The target is a Cyanovirin-N domain-containing protein from Apiospora, possibly represented here by a single domain.

Target sequence: MTRINFFALLCFFFSVLVSADHQNYCKDLVLVPSSKSSDRIFLTAQCLGMYGNTTTFQCSYLDLNACYALGATDKKYHPQRRGNGMDYDHVWACRLTYSSNDHKKKLKASDMECTKPGELGGTYTADFSNVIGADIGFLTCFGRAGFLCPEPGEHSPY

Starting minibinder sequence: LISEAEFVERLFGRLLTYYIDSDDDDDDGDEDVRRYKATVKKYVKAFIAPGVSDDVKAAVRRFLRLLEDPEIKARVSPKRLRSIKRLARKLL

Structure prediction before any mutation:
Amino acid sequence: MTRINFFALLCFFFSVLVSADHQNYCKDLVLVPSSKSSDRIFLTAQCLGMYGNTTTFQCSYLDLNACYALGATDKKYHPQRRGNGMDYDHVWACRLTYSSNDHKKKLKASDMECTKPGELGGTYTADFSNVIGADIGFLTCFGRAGFLCPEPGEHSPY
Amino acid sequence: LISEAEFVERLFGRLLTYYIDSDDDDDDGDEDVRRYKATVKKYVKAFIAPGVSDDVKAAVRRFLRLLEDPEIKARVSPKRLRSIKRLARKLL
Repeated sequence: MTRINFFALLCFFFSVLVSADHQNYCKDLVLVPSSKSSDRIFLTAQCLGMYGNTTTFQCSYLDLNACYALGATDKKYHPQRRGNGMDYDHVWACRLTYSSNDHKKKLKASDMECTKPGELGGTYTADFSNVIGADIGFLTCFGRAGFLCPEPGEHSPY
Repeated sequence: LISEAEFVERLFGRLLTYYIDSDDDDDDGDEDVRRYKATVKKYVKAFIAPGVSDDVKAAVRRFLRLLEDPEIKARVSPKRLRSIKRLARKLL
């Protein structure tokens, strides 16, 4: 047997997946279409980043192509790592939807729908529950973390 | 609440996940890898400035030992392993 420590590998995977499943505190959710490509849309949020003796909210961008594949037949975005679901027929109009009367755009209460024009047009929905999470102040899905938001005055790379 | 040591392990663990998921052997060939690596560099600088705690150093040593696992070496190019080791060692 090689030095494969399957306990360490399991702990690594469980740590990442467990964080995603617990829906850490995030606020100020905004959908941001890419300024560089019509094929990408980002979820941004301020998520609680806790380390050392400080408690701060950290801004991060998560590419939703990392999280969903497009289900054209049932008009749903299906959870799939690197599913590239926003790449199909260009994302036209997406908005956050809320499962409760909570108007603070919290991750726990938020989902998404996108409306596409054309022959195969209609409203496509994505369920954020158990897919979009947060870990160490980053939005996550399937173990993939988002990027830090641009600094004030920094040219957006997205 | 998580400790600084746990934060560092998760930060580097996620960079490793980006490397495993990437088919490109070039350190800067994948834009998403490049962006997350820049995030890691920013945090490394932030940890160095006040001085690196013994707990963080211990976490870095655990991460460096993980990188010697044959399953990790099979999934990540030697070039990328050198890159992530170099970043992690800045905290020692």

All structures and binding effects described here are computational predictions, and none has been measured.

## Mutant 1: positions 33 and 39

The changes p.Val33Ala and p.Thr39Ser both fall in the binder's second helix. Val33 has no stable contact, while Thr39 rests against target Phe138 and Leu148. Given both changes, the binder will likely bind the target better, and this mutant becomes the parent sequence.

Ser39 keeps both contacts and adds a hydrogen bond to the backbone of target Leu148, while Ala33 grazes target Arg144. Losing a methyl group may bring the hydroxyl closer to that backbone, although neither change is tested alone.

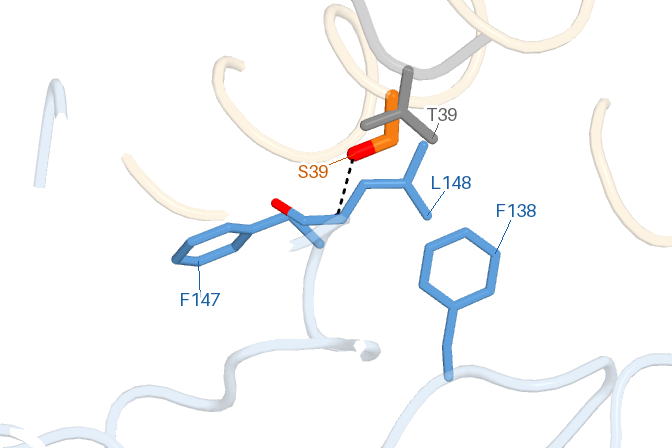
The p.Thr39Ser change beside target Phe138, Phe147 and Leu148, with the old side chain gray, the new one orange and target residues blue. Here and below, any dashes link polar atoms that lie close in one sampled model; the text follows the consensus of the predictions, so the two can differ.

## Mutant 2: positions 35 and 70

This mutant combines p.Arg35Ile and p.Pro70Tyr. Binder Arg35, in the second helix, lies against target Phe147 and Tyr158; Pro70, in the fourth, has no lasting contact. Against the parent sequence, the variant is predicted to win on affinity, and both changes are carried forward.

The binder shifts, with Ile35 retaining both aromatic partners and Tyr70 brushing target Arg3 and Phe6. A hydrophobic side chain plausibly suits these rings and avoids repulsion from nearby target Arg40, but the credit cannot be divided.

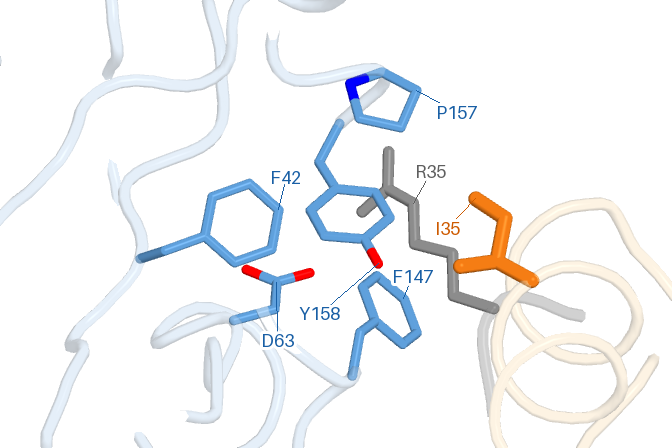
The p.Arg35Ile change with target Phe42, Asp63, Phe147, Pro157 and Tyr158.

## Mutant 3: position 80

The change p.Arg80Asp reverses a charge in the binder's fifth helix, where Arg80 sits near the like-charged target Arg3. Per the model, it probably impairs recognition of the target severely, and it is discarded.

Asp80 finds no partner, the binder moves, and its Arg14 stops packing against target Gly143. Relieving an apparent repulsion should help, so the local contacts do not explain this result.

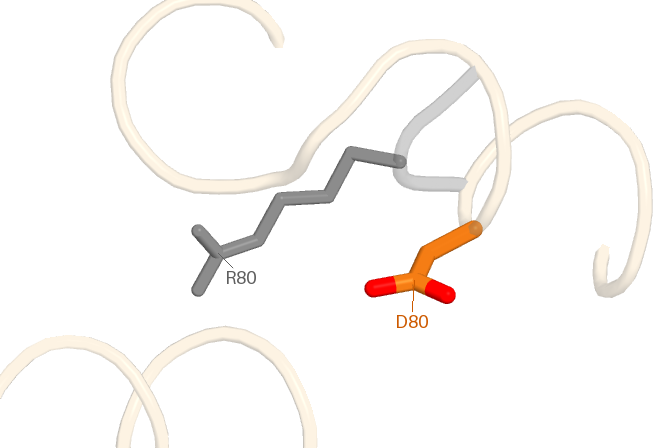
The p.Arg80Asp change, with the old binder laid onto the new pose and no target residue close enough to draw.

## Mutant 4: positions 71 and 80

Here p.Glu71Leu accompanies p.Arg80Gly. Binder Glu71, in the fourth helix, makes no regular contact, and Arg80 again neighbors target Arg3. With these changes the binder will likely bind far worse, so the parent sequence stands.

The model cannot place this mutant reliably. Both replacements of Arg80 accompany large predicted losses, suggesting that it supports the binder's fold or charge balance, though Leu71 may also contribute.

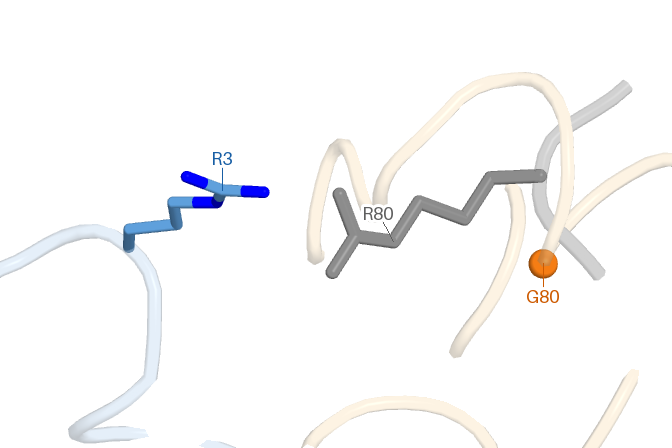
The p.Arg80Gly change near target Arg3, with the variant laid onto the earlier design's pose.

## Mutant 5: position 50

The change p.Pro50Ala alters a binder loop residue with no persistent target contact. The variant is expected to lose to the parent sequence on affinity and is not kept.

Ala50 also stays clear of the target, yet the pose changes. Despite some new contacts, binder Tyr18 leaves target Phe147, and binder Asp21 loses its salt bridge to target Arg81. Proline's rigidity may help position the helices.

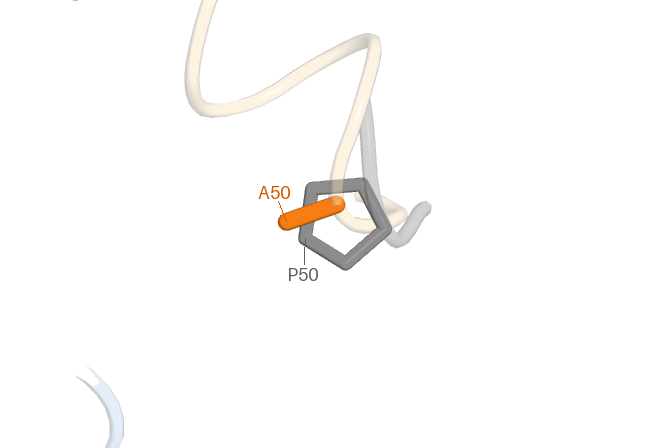
The p.Pro50Ala change, with the old binder laid onto the new pose and no target residue within drawing range.

## Mutant 6: positions 46 and 66

This mutant pairs p.Ala46Thr with p.Leu66Tyr. Binder Ala46, in the second helix, touches target Tyr51, whereas Leu66, in the third, has no steady partner. Per the model, the pair probably weakens recognition greatly, and both are dropped.

Neither new residue holds a target contact, and the repositioned binder loses packing against target Gly143, Phe147 and Arg82. Threonine's poor helix propensity or tyrosine's bulk could be disturbing the binder's own structure.

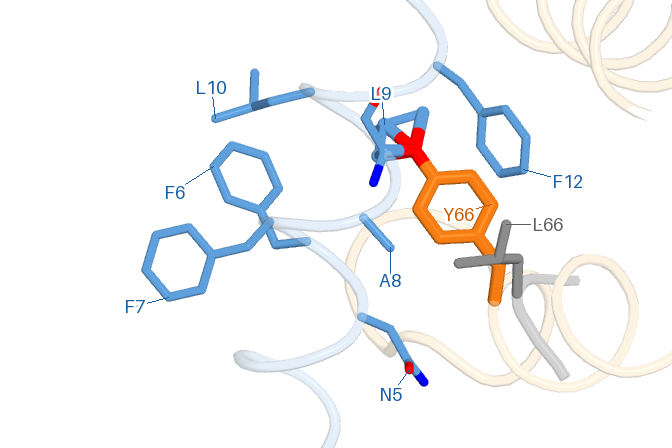
The p.Leu66Tyr change with target Asn5 through Leu10 and Phe12.

## Mutant 7: positions 16 and 18

The changes p.Leu16Asp and p.Tyr18Arg lie in the binder's first helix. Leu16 has no stable target contact, but Tyr18 packs against target Arg144 and Phe147 and hydrogen-bonds to the Ala145 backbone. So modified, the binder will likely bind much more weakly, and the parent sequence is retained.

No dependable pose emerges. Arg18 would trade a well-fitted ring for a positive charge beside target Arg144, and Asp16 might destabilize the fold.

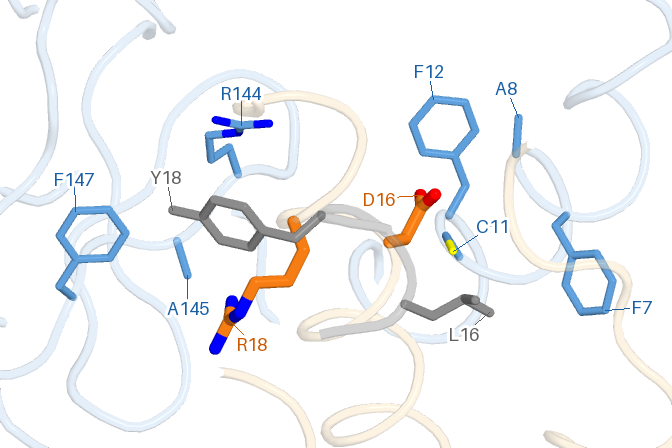
The p.Tyr18Arg and p.Leu16Asp changes laid onto the earlier pose, near target Phe7, Phe12, Arg144, Ala145 and Phe147.

## Mutant 8: positions 21 and 43

This mutant carries p.Asp21Glu and p.Tyr43His. Binder Asp21, in the first helix, forms salt bridges with target Arg81 and Arg144 and contacts Arg82. Binder Tyr43, in the second, hydrogen-bonds to target Gln58 and packs against it, Tyr51, Phe138 and Leu148. The variant wins on predicted affinity and replaces the parent sequence.

In an adjusted pose, Glu21 preserves aspartate's interactions, His43 keeps only the hydrogen bond, and binder Asp23 pairs with target Arg82. Glutamate's longer reach may suit this arginine cluster, though histidine's contribution is unresolved.

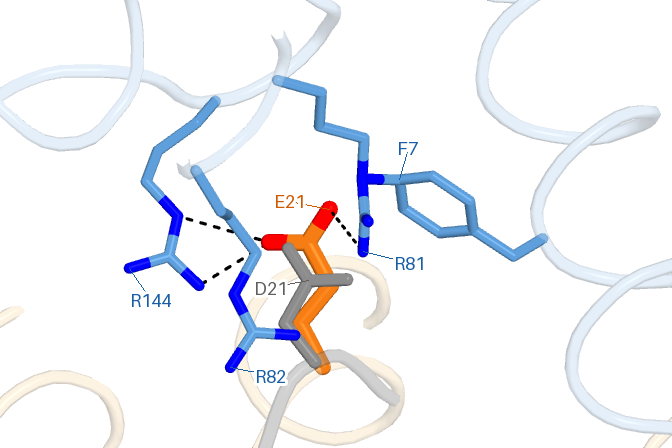
The p.Asp21Glu change with target Phe7, Arg81, Arg82 and Arg144.

## Mutant 9: positions 10 and 42

The changes are p.Arg10Met, in the binder's first helix, and p.Lys42Arg, in its second. Arg10 forms a salt bridge with target Asp135 and touches Ile136; Lys42 forms one with target Glu151 and touches Leu148. Per the model, recognition probably suffers badly, and neither change is adopted.

The binder's placement becomes uncertain. Methionine cannot form a salt bridge whereas arginine can, making position 10 the likelier, though unproven, cause.

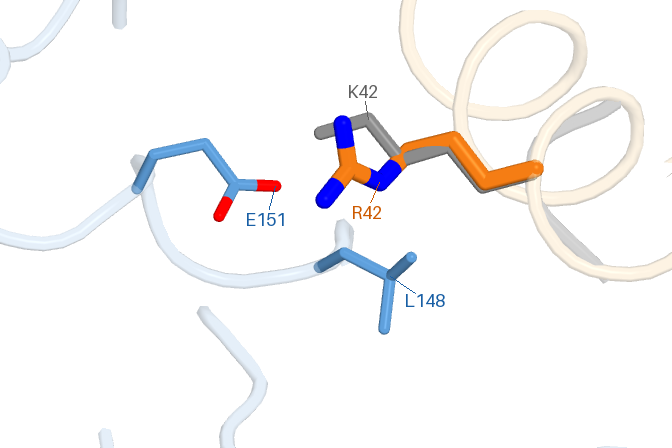
The p.Lys42Arg change laid onto the earlier pose, beside target Leu148 and Glu151.

## Mutant 10: position 18

On its own, p.Tyr18Ala removes the binder ring that meets target Arg144, Ala145 and Phe147. Given this change, the binder will likely bind far worse, so Tyr18 stays.

Ala18 holds none of those contacts, and binder Arg14, Glu21 and Tyr36 also lose packing. This single change suggests that the tyrosine anchors the binder to the target loop through both its ring and its hydroxyl.

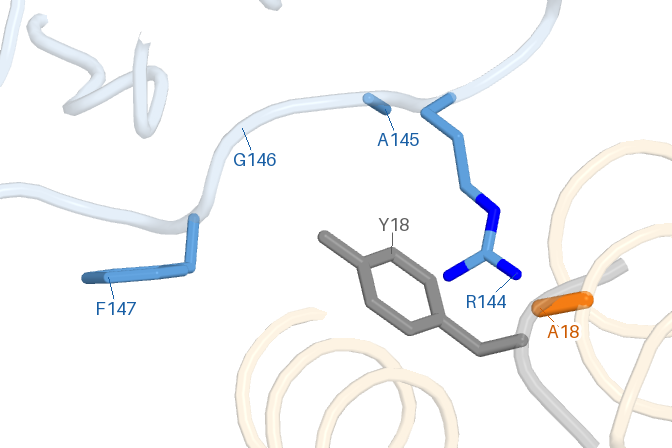
The p.Tyr18Ala change beside target Arg144, Ala145, Gly146 and Phe147.

## Mutant 11: positions 7 and 18

Here p.Phe7Trp joins p.Tyr18Asp in the binder's first helix. Phe7 lies against target Met50 and Ile136, and Tyr18 against the target's Arg144 to Phe147 loop. The variant is predicted to lose heavily on affinity, leaving the parent sequence unchanged.

The model settles on no credible complex. Although aspartate could complement target Arg144, it cannot reproduce the ring's packing. Losing Tyr18 may suffice to explain the result, so tryptophan's effect remains unknown.

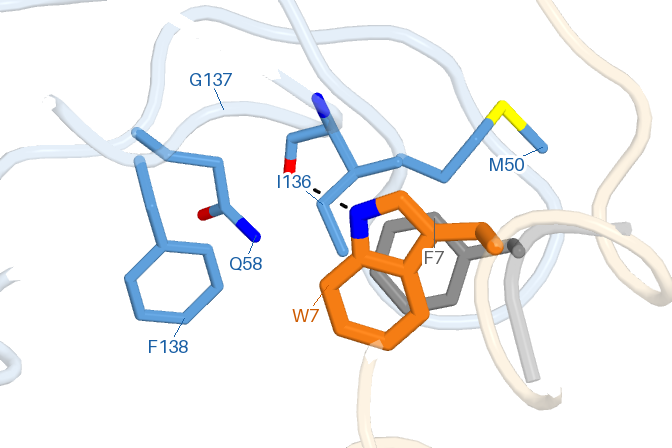
The p.Phe7Trp change with target Met50, Gln58, Ile136, Gly137 and Phe138.

## Mutant 12: position 14

The change p.Arg14Tyr replaces a first-helix binder residue that forms a salt bridge with target Asp135, hydrogen-bonds to the Gly143 backbone and packs against both residues and Ala145. Per the model, it probably enhances recognition, and the mutant becomes the parent sequence.

Tyr14 hydrogen-bonds to target Asp135 and extends the packing to Ile136, Thr140 and Arg144. Binder Ser39 and His43 also engage target Phe138. The broad ring apparently repays the lost salt bridge, while binder Arg10 still offers Asp135 a countercharge.

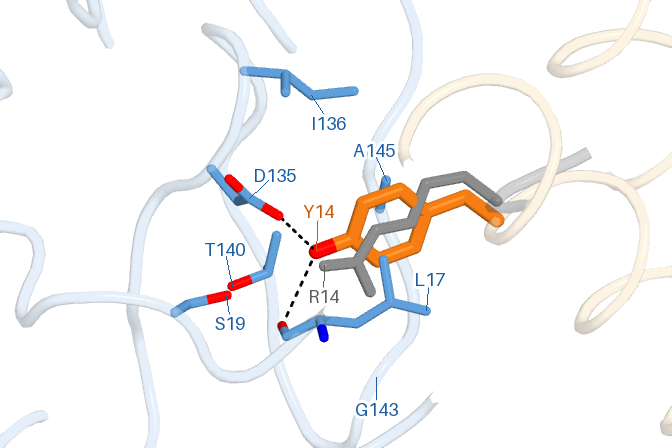
The p.Arg14Tyr change with target residues including Asp135, Ile136, Thr140, Gly143 and Ala145.

## Mutant 13: positions 39 and 75

This mutant combines p.Ser39Leu and p.Arg75Val. Binder Ser39 touches target Phe138 and Leu148 and hydrogen-bonds to the latter's backbone; Arg75, in the fourth helix, has no lasting partner. With both changes the binder will likely bind far worse, and they are set aside.

Leu39 retains the packing without the hydrogen bond, and binder Leu11, Tyr14 and Tyr18 each lose an interaction. Leucine may be too bulky here, although Val75, which has no steady contact, could act through the fold.

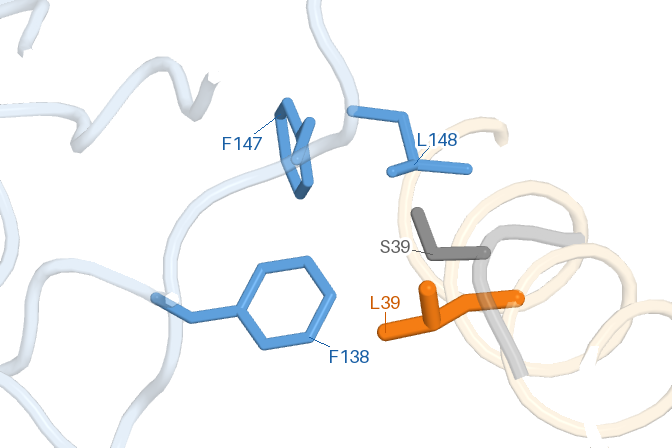
The p.Ser39Leu change beside target Phe138, Phe147 and Leu148.

## Mutant 14: position 46

The change p.Ala46Gln lengthens the binder side chain that touches target Tyr51. The variant roughly ties with the parent sequence on predicted affinity and is not retained.

Gln46 finds no stable partner. Binder Ser39 and His43 release target Phe138, while binder Tyr36 reaches target Gly146. The Tyr51 contact seems dispensable, so its loss is unlikely to explain mutant 6.

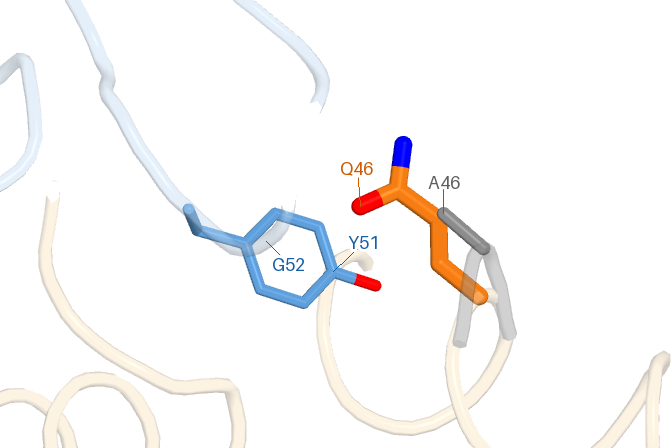
The p.Ala46Gln change near target Tyr51 and Gly52.

## Mutant 15: positions 35 and 71

The changes p.Ile35Tyr and p.Glu71Trp introduce two aromatic residues into the binder. Ile35 rests against target Phe147 and Tyr158, and Glu71 grazes target Asn5 and Phe6. Per the model, the pair probably leaves recognition about the same, and the parent sequence is kept.

Tyr35 preserves the packing and hydrogen-bonds to the backbone of target Pro157, while Trp71 meets target Leu9. Binder Tyr36 loses target Phe147, however, which may offset these gains.

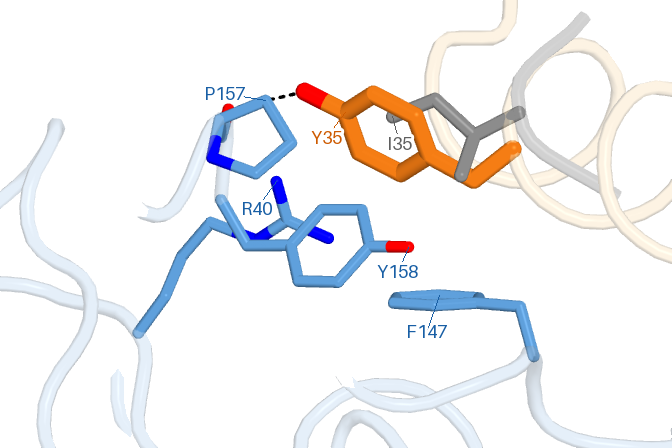
The p.Ile35Tyr change with target Arg40, Phe147, Pro157 and Tyr158.

## What the predictions favor

The best design is mutant 12, which carries p.Arg14Tyr, p.Asp21Glu, p.Val33Ala, p.Arg35Ile, p.Thr39Ser, p.Tyr43His and p.Pro70Tyr. It is predicted to bind far better than the starting design, through a confidently modelled interface.

Final minibinder sequence: LISEAEFVERLFGYLLTYYIESDDDDDDGDEDARIYKASVKKHVKAFIAPGVSDDVKAAVRRFLRLLEDYEIKARVSPKRLRSIKRLARKLL

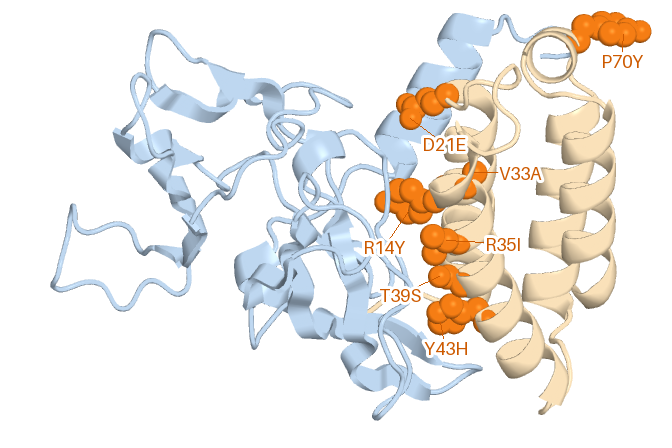
The final complex, with the target pale blue, the binder pale orange and side chains that differ from the start as orange spheres.

The binder's first two helices carry the interface. The predictions most clearly favor tyrosines at binder positions 14 and 18, which cover the target's Gly143 to Phe147 loop and hydrogen-bond to its Asp135 side chain and Ala145 backbone. Binder Phe7, Leu11, Ile35 and Tyr36 supply hydrophobic packing over target Met50, Ile136, Phe138, Phe147 and Tyr158.

Evidence from paired changes favors a small hydroxyl-bearing residue at binder position 39, facing the target's Leu148 backbone, and a hydrogen-bonding residue at 43, facing target Gln58. Complementary charges complete the modelled interface: an acid at binder position 21 for target Arg81 and Arg144, and bases at 10 and 42 for target Asp135 and Glu151.

The predictions argue against replacing binder Tyr18 and, less directly, against enlarging Ser39 or neutralizing Arg10. They also favor preserving binder Pro50 and Arg80, whose replacement is computed to weaken binding even though neither makes a favorable contact with the target.